User: The target is the acyl-CoA thioester hydrolase YbgC from Acetobacteraceae: MEHKIDFRIYYEDTDAGGVVYHARYLALAERARTEAIRAQGQAASDLLADYGLAFVVRHAAMDYRAPLRLDDIVCVTTRMTELGAASCRLVQDFHRVGADEAGADCGTLDVRLACIRAGDGRAARFPPRWRDLLRALVA
The starting binder is an antibody Fv: VH: QVQLVQSGAEVKKPGASVKVSCKASGYTFTKYNIHWVRQAPGQGLEWMGRIFPGEGAAKYAPRLQDRVTMTRDTSTSTVYMELSSLRSEDTAVYYCARFKINSKDNYWGQGTTVTVSS VL: DVVMTQSPLSLPVTLGQPASISCKSSQSLENDDVEAILHWFQQRPGQSPRRLIYKVSNRDSGVPDRFSGSGSGTDFTLKISRVEAEDVGVYYCMQGFYLPETFGQGTRLEIK
Where does it sit?

Model: The site spans target helices and loops, with an acidic patch at Asp46 and Asp50, packing surfaces at Tyr51 and Pro128, and positive charges including Arg38, Arg125 and Arg129. All structures and outcomes here are computed predictions, not laboratory measurements. HC and LC mark the binder's heavy and light chains, each numbered sequentially.

User: How does the first trial, HC Asn102 to Phe, fare?

Model: It is predicted to destabilize the complex severely. In CDR-H3, Asn102 hydrogen-bonds to the backbone of target Ala49 and rests against Asp50. Phe yields no reliable pose, perhaps because its ring is bulky and cannot make that bond.

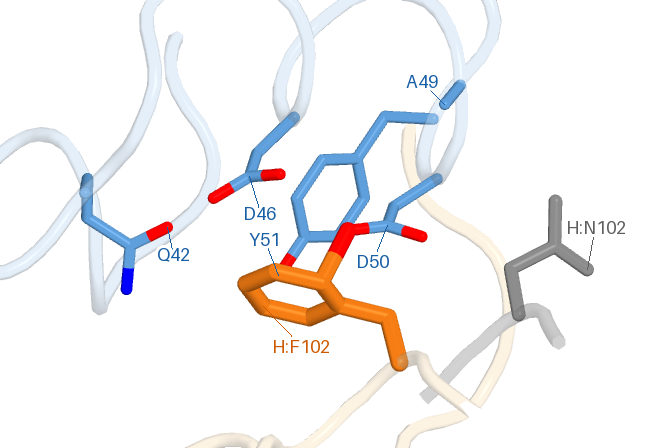
HC Asn102 to Phe, with the old side chain gray, the new one orange, and target residues including Ala49 and Asp50 blue. Throughout, dashed lines are the polar contacts of just the one model drawn; the description keeps to bonds found in a majority of the models.

User: What about HC Lys100 to Arg with LC Phe97 to Trp?

Model: The pair comes out ahead in the prediction and becomes the running best. Arg keeps Lys's salt bridge to target Asp46 and also reaches Asp50. In CDR-L3, the larger Trp extends Phe's packing from target Pro128 to Pro127. Either swap could be responsible.

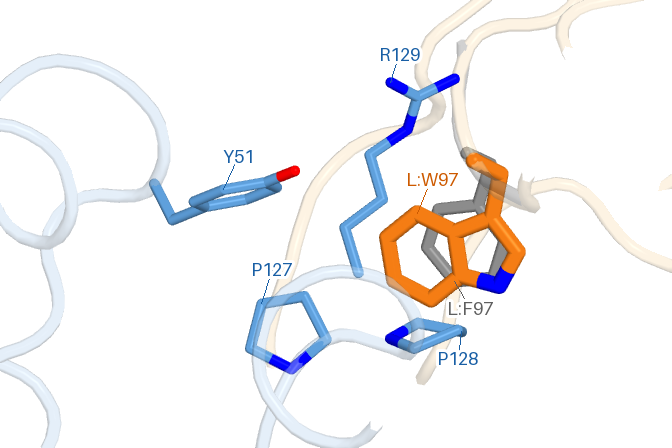
LC Phe97 to Trp beside target Pro127 and Pro128.

User: And LC Glu101 to Asp?

Model: This swap is predicted to stabilize the complex and is carried forward. Glu both packs against target Arg129 and forms a salt bridge with it, while Asp keeps just the bridge. The shorter acid may hold that pairing with less flexibility to lose.

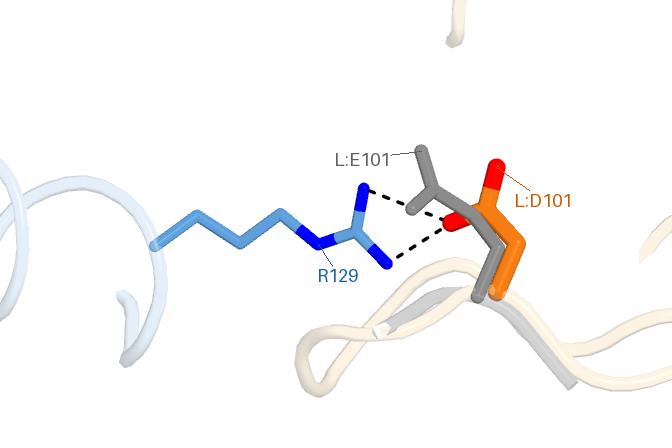
LC Glu101 to Asp beside target Arg129.

User: What happens with LC Trp97 to Val and LC Leu99 to His?

Model: They come out behind in the prediction. Val still meets target Pro128 and adds a backbone hydrogen bond to Arg129, while His, like Leu, only grazes the target. LC Val34 and Ile37 lose their packing against target Leu53 and Tyr51, respectively, which may explain the setback.

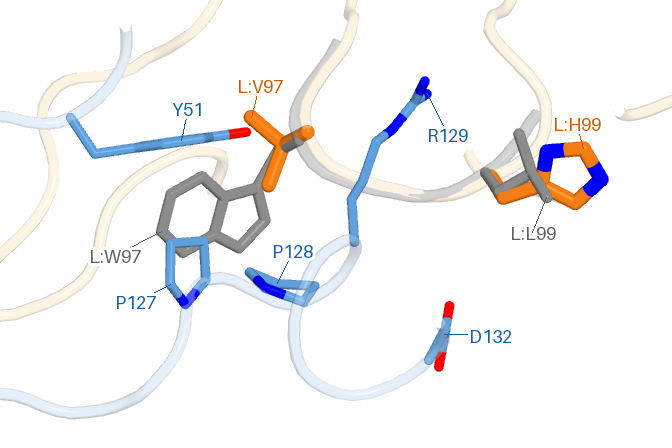
LC Trp97 to Val and Leu99 to His near target Pro128, Arg129 and Asp132.

User: How about HC Gly54 to Asp?

Model: The prediction puts it ahead, making it the running best. Gly has no lasting target contact, whereas Asp gives CDR-H2 a salt bridge to target Arg38, the likely source of the gain. Nearby, HC Phe52 also picks up target Gln42.

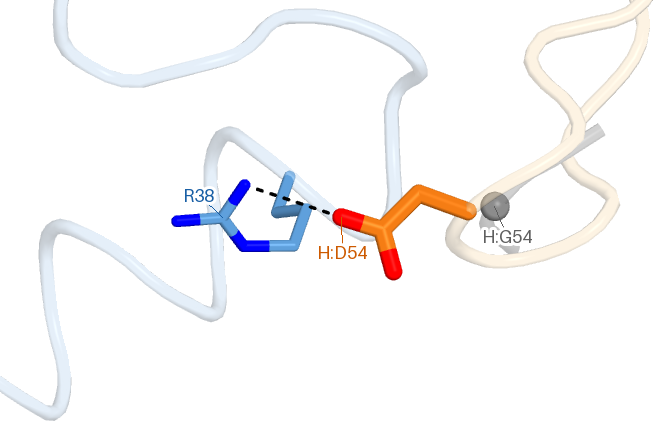
HC Gly54 to Asp beside target Arg38.

User: What do HC Ile101 to Asp and LC Pro100 to Ser do?

Model: Together they are predicted to destabilize the complex greatly. Ile lies against target Asp50, but Asp pairs with target Arg129 instead, possibly repelled by the acidic patch. Ser loses Pro's faint contact with Arg129 and may loosen CDR-L3, so the cost could be shared.

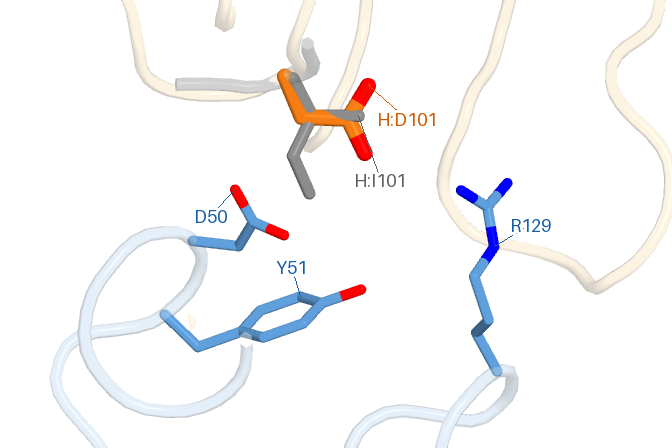
HC Ile101 to Asp with target Asp50, Tyr51 and Arg129.

User: And HC Arg100 to Ser?

Model: It falls behind the running best in the prediction. Arg's salt bridges to target Asp46 and Asp50 disappear, and Ser finds no steady partner. A short, neutral side chain seems poorly matched to this acidic patch.

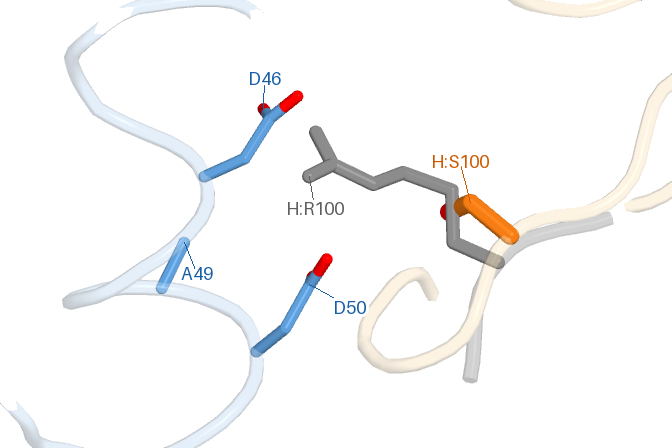
HC Arg100 to Ser near target Asp46 and Asp50.

User: What about HC Ile101 to Tyr?

Model: That trial comes out far behind in the prediction. Tyr keeps the packing against target Asp50 and adds hydrogen bonds to Asp50 and Arg129. However, HC Arg100 loses its salt bridges and HC Asn102 its bond to target Ala49. The large ring apparently gains contacts at its neighbors' expense.

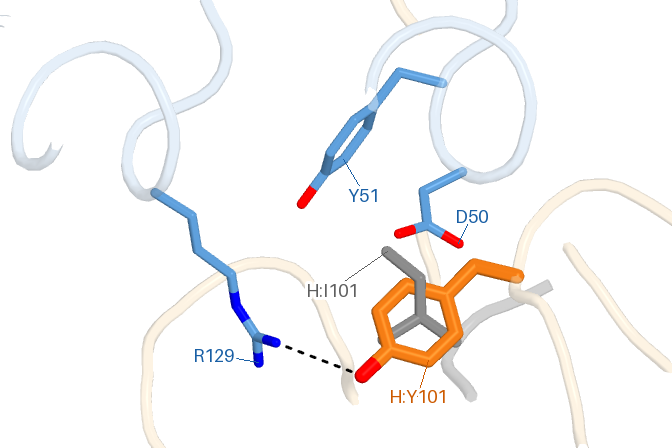
HC Ile101 to Tyr with target Asp50, Tyr51 and Arg129.

User: How does HC Arg100 to Lys compare?

Model: The prediction is about level, so Arg stays. Lys holds the salt bridge to target Asp46 but gives up Asp50. Given the result with Ser, a positive charge reaching Asp46 seems to be what matters. This also hints that LC Trp97 drove the earlier paired gain.

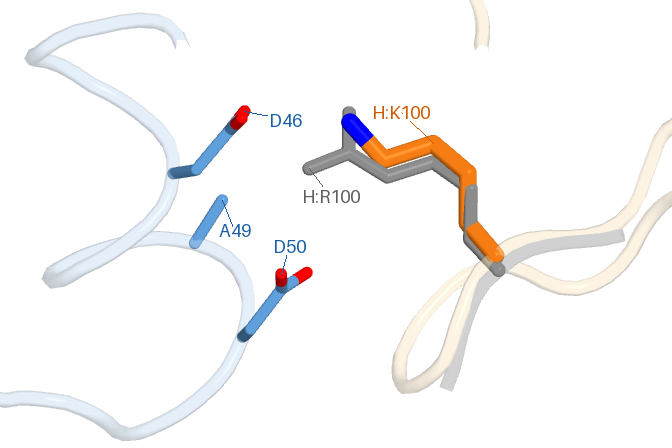
HC Arg100 to Lys near target Asp46 and Asp50.

User: And HC Ile101 to Asn?

Model: A large destabilization is predicted. Asn still lies against target Asp50 and adds a backbone hydrogen bond to it, but salt bridges break between HC Arg100 and target Asp50, and between LC Asp33 and target Arg117. Asn is close to Ile in size, so Ile's branched, nonpolar shape may be what positions the loop.

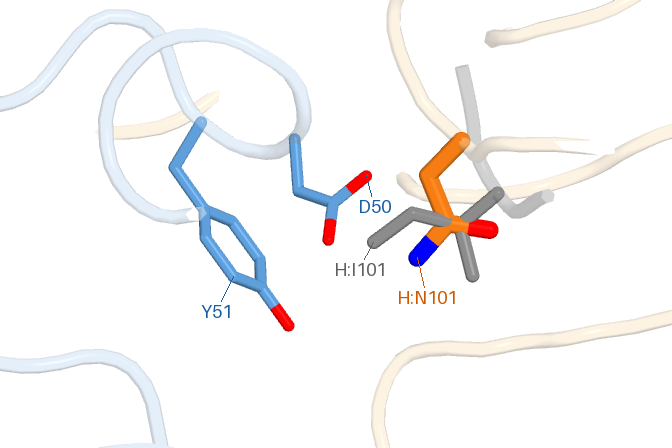
HC Ile101 to Asn beside target Asp50 and Tyr51.

User: What happens with LC Asn31 to Phe and LC Asp33 to Ile?

Model: They land far behind in the prediction. In the running best, Asn31 only brushes the target, while Asp33 pairs with target Arg117, packs against Ala124 and hydrogen-bonds to the Arg125 backbone. The variant has no dependable pose to inspect, but hydrophobic side chains could not supply those polar CDR-L1 contacts.

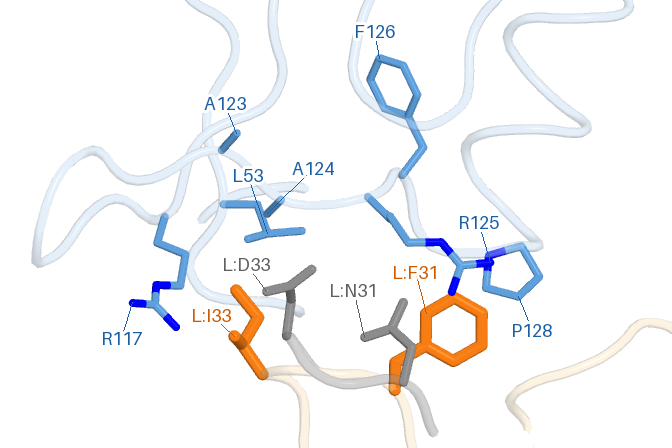
LC Asn31 to Phe and Asp33 to Ile near target Arg117, Ala124 and Arg125.

User: How about HC Asn102 to Ile with LC Pro100 to Trp?

Model: This pair is predicted to destabilize the complex strongly. Ile stays against target Asp50 but lacks Asn's hydrogen bond to Ala49, and Trp loses Pro's light touch on target Arg129. The binder also shifts, parting LC Ile37 from target Tyr51. The missing bond, the added bulk or both could be responsible.

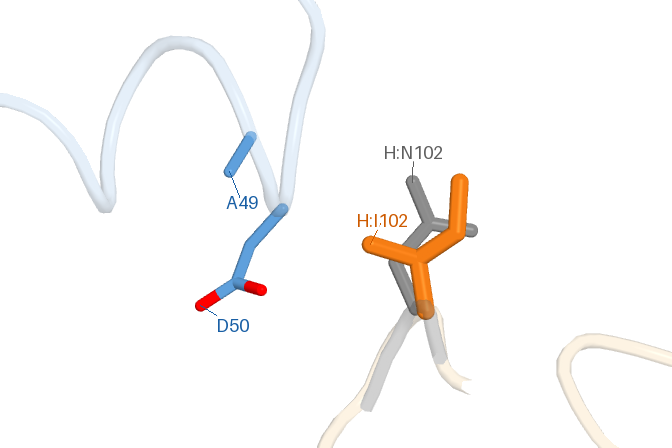
HC Asn102 to Ile beside target Ala49 and Asp50.

User: What about HC Asp54 to Ala and HC Glu55 to Ala?

Model: Predicted stability is essentially unchanged, and the running best stands. Ala54 loses the salt bridge to target Arg38. Ala55 keeps Glu's packing against Arg38 while removing a negative charge close to target Glu35. Lost attraction and relieved repulsion may cancel.

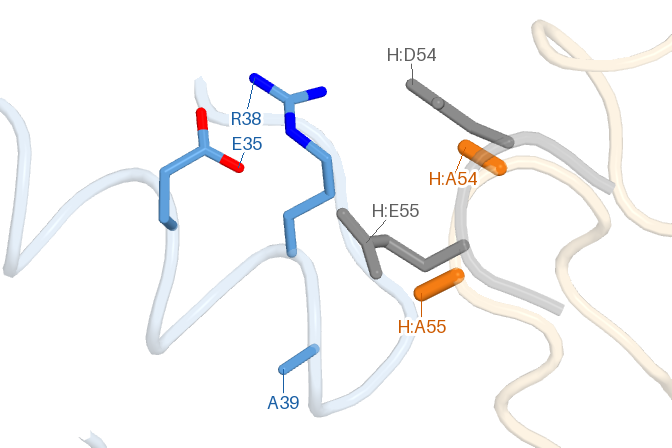
HC Asp54 to Ala and Glu55 to Ala near target Glu35 and Arg38.

User: And HC Ile101 to Asn together with LC Asp32 to Glu?

Model: The prediction places them far behind. Glu preserves Asp's salt bridge to target Arg125. Asn again adds a backbone hydrogen bond while packing against target Asp50, and HC Arg100 loses its bridges to the acidic patch. Since Asn alone is so costly, it probably accounts for this result.

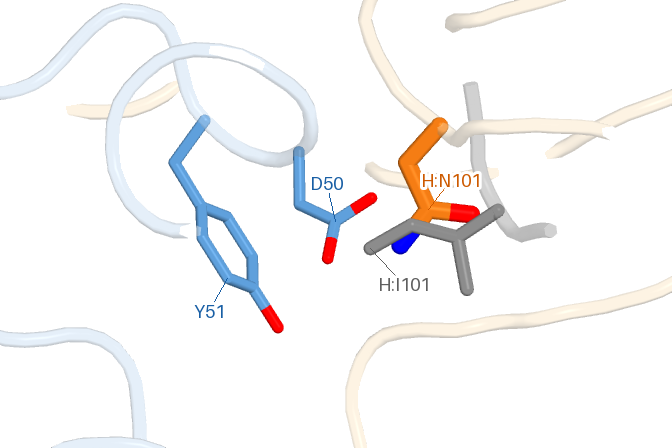
HC Ile101 to Asn with target Asp50 and Tyr51.

User: What comes of HC Arg50 to Phe, HC Asn102 to Phe and LC Asp101 to Tyr?

Model: They are predicted to destabilize the complex sharply, leaving no trustworthy pose. Arg50 only skims target Gln42, but the other swaps remove the side chains that bond to target Ala49 and Arg129. Phe102 is very damaging alone in the starting design, so this trial says little about its companions.

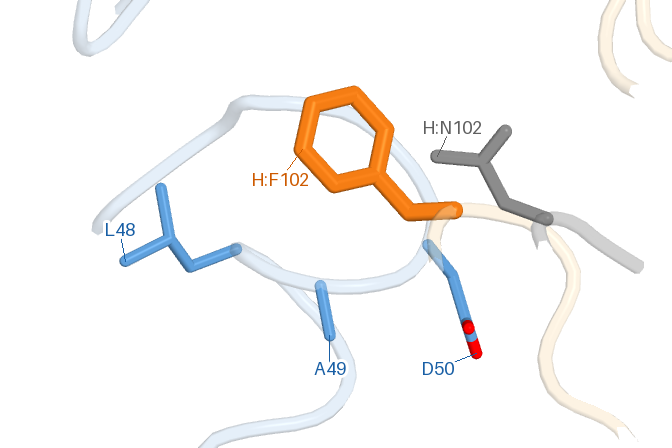
HC Asn102 to Phe near target Leu48, Ala49 and Asp50.

User: How about HC Phe52 to Arg, HC Asp54 to Glu and LC Trp97 to Ser?

Model: This set comes out well behind in the prediction, a large setback. Phe52 covers target Gly41, Gln42 and Ala43, whereas Arg loses Gln42 and brings a positive charge near target Arg38. Glu54 fails to keep the Arg38 salt bridge, and Ser97 gives up most of Trp's contact with target Pro127 and Pro128. Each could contribute.

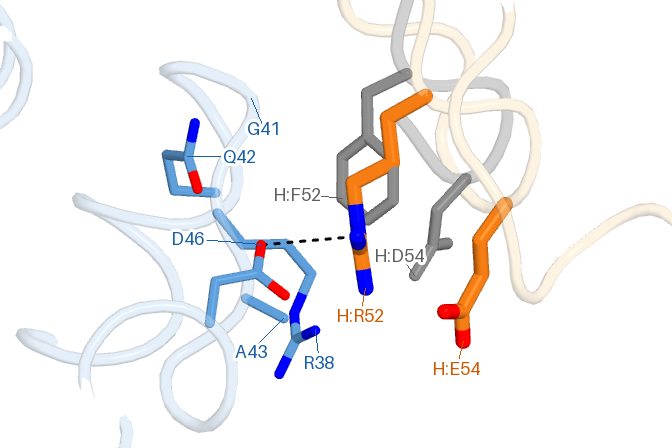
HC Phe52 to Arg and Asp54 to Glu near target Arg38, Gly41, Gln42 and Ala43.

User: And HC Ile34 to Leu, HC Arg50 to Asn and HC Glu55 to Ala?

Model: The combination is predicted to stabilize the complex and becomes the running best. Ala55 still packs against target Arg38 without placing an acid near Glu35, and HC Lys59 gains a hydrogen bond to the target Gln40 backbone. Asn50 drops Arg's marginal contact with target Gln42, and neither Ile34 nor Leu34 steadily touches the target. Reduced repulsion is plausible, but no swap is isolated.

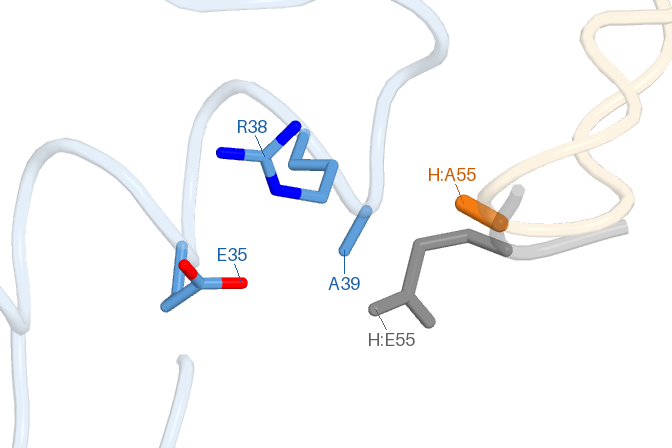
HC Glu55 to Ala near target Glu35 and Arg38.

User: Which design ranks highest overall?

Model: That latest variant, which is far ahead of the start in the prediction. It carries HC Leu34, Asn50, Asp54, Ala55 and Arg100, with LC Trp97 and Asp101.
Its sequence is: VH: QVQLVQSGAEVKKPGASVKVSCKASGYTFTKYNLHWVRQAPGQGLEWMGNIFPDAGAAKYAPRLQDRVTMTRDTSTSTVYMELSSLRSEDTAVYYCARFRINSKDNYWGQGTTVTVSS VL: DVVMTQSPLSLPVTLGQPASISCKSSQSLENDDVEAILHWFQQRPGQSPRRLIYKVSNRDSGVPDRFSGSGSGTDFTLKISRVEAEDVGVYYCMQGWYLPDTFGQGTRLEIK

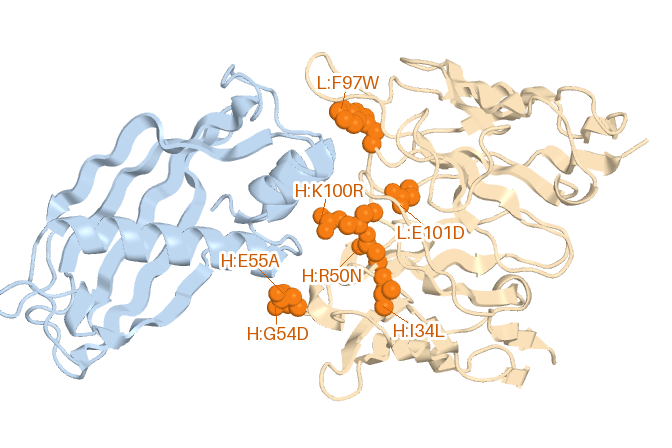
The whole final complex, with the target pale blue, the binder pale orange and side chains that differ from the start as orange spheres.

User: What does this target want from a binder?

Model: At the target's acidic patch, the predictions favor Arg or Lys at HC 100, nonpolar Ile at HC 101, and Asn at HC 102 to bond with the target backbone. They favor short acids facing the target's arginines: HC Asp54 at Arg38, LC Asp33 at Arg117 and LC Asp101 at Arg129. Aromatic packing comes from HC Phe52 over target Gly41 through Ala43 and LC Trp97 against target Pro128, though these rings and LC Asp33 change only in combined swaps.

The predictions argue against Asp, Asn or Tyr at HC 101, hydrophobic replacements for HC Asn102 or the polar CDR-L1 residues, and losing the charge at HC 100. More tentatively, they favor a small neutral residue at HC 55 and keeping like charges away from target Glu35 and Arg38.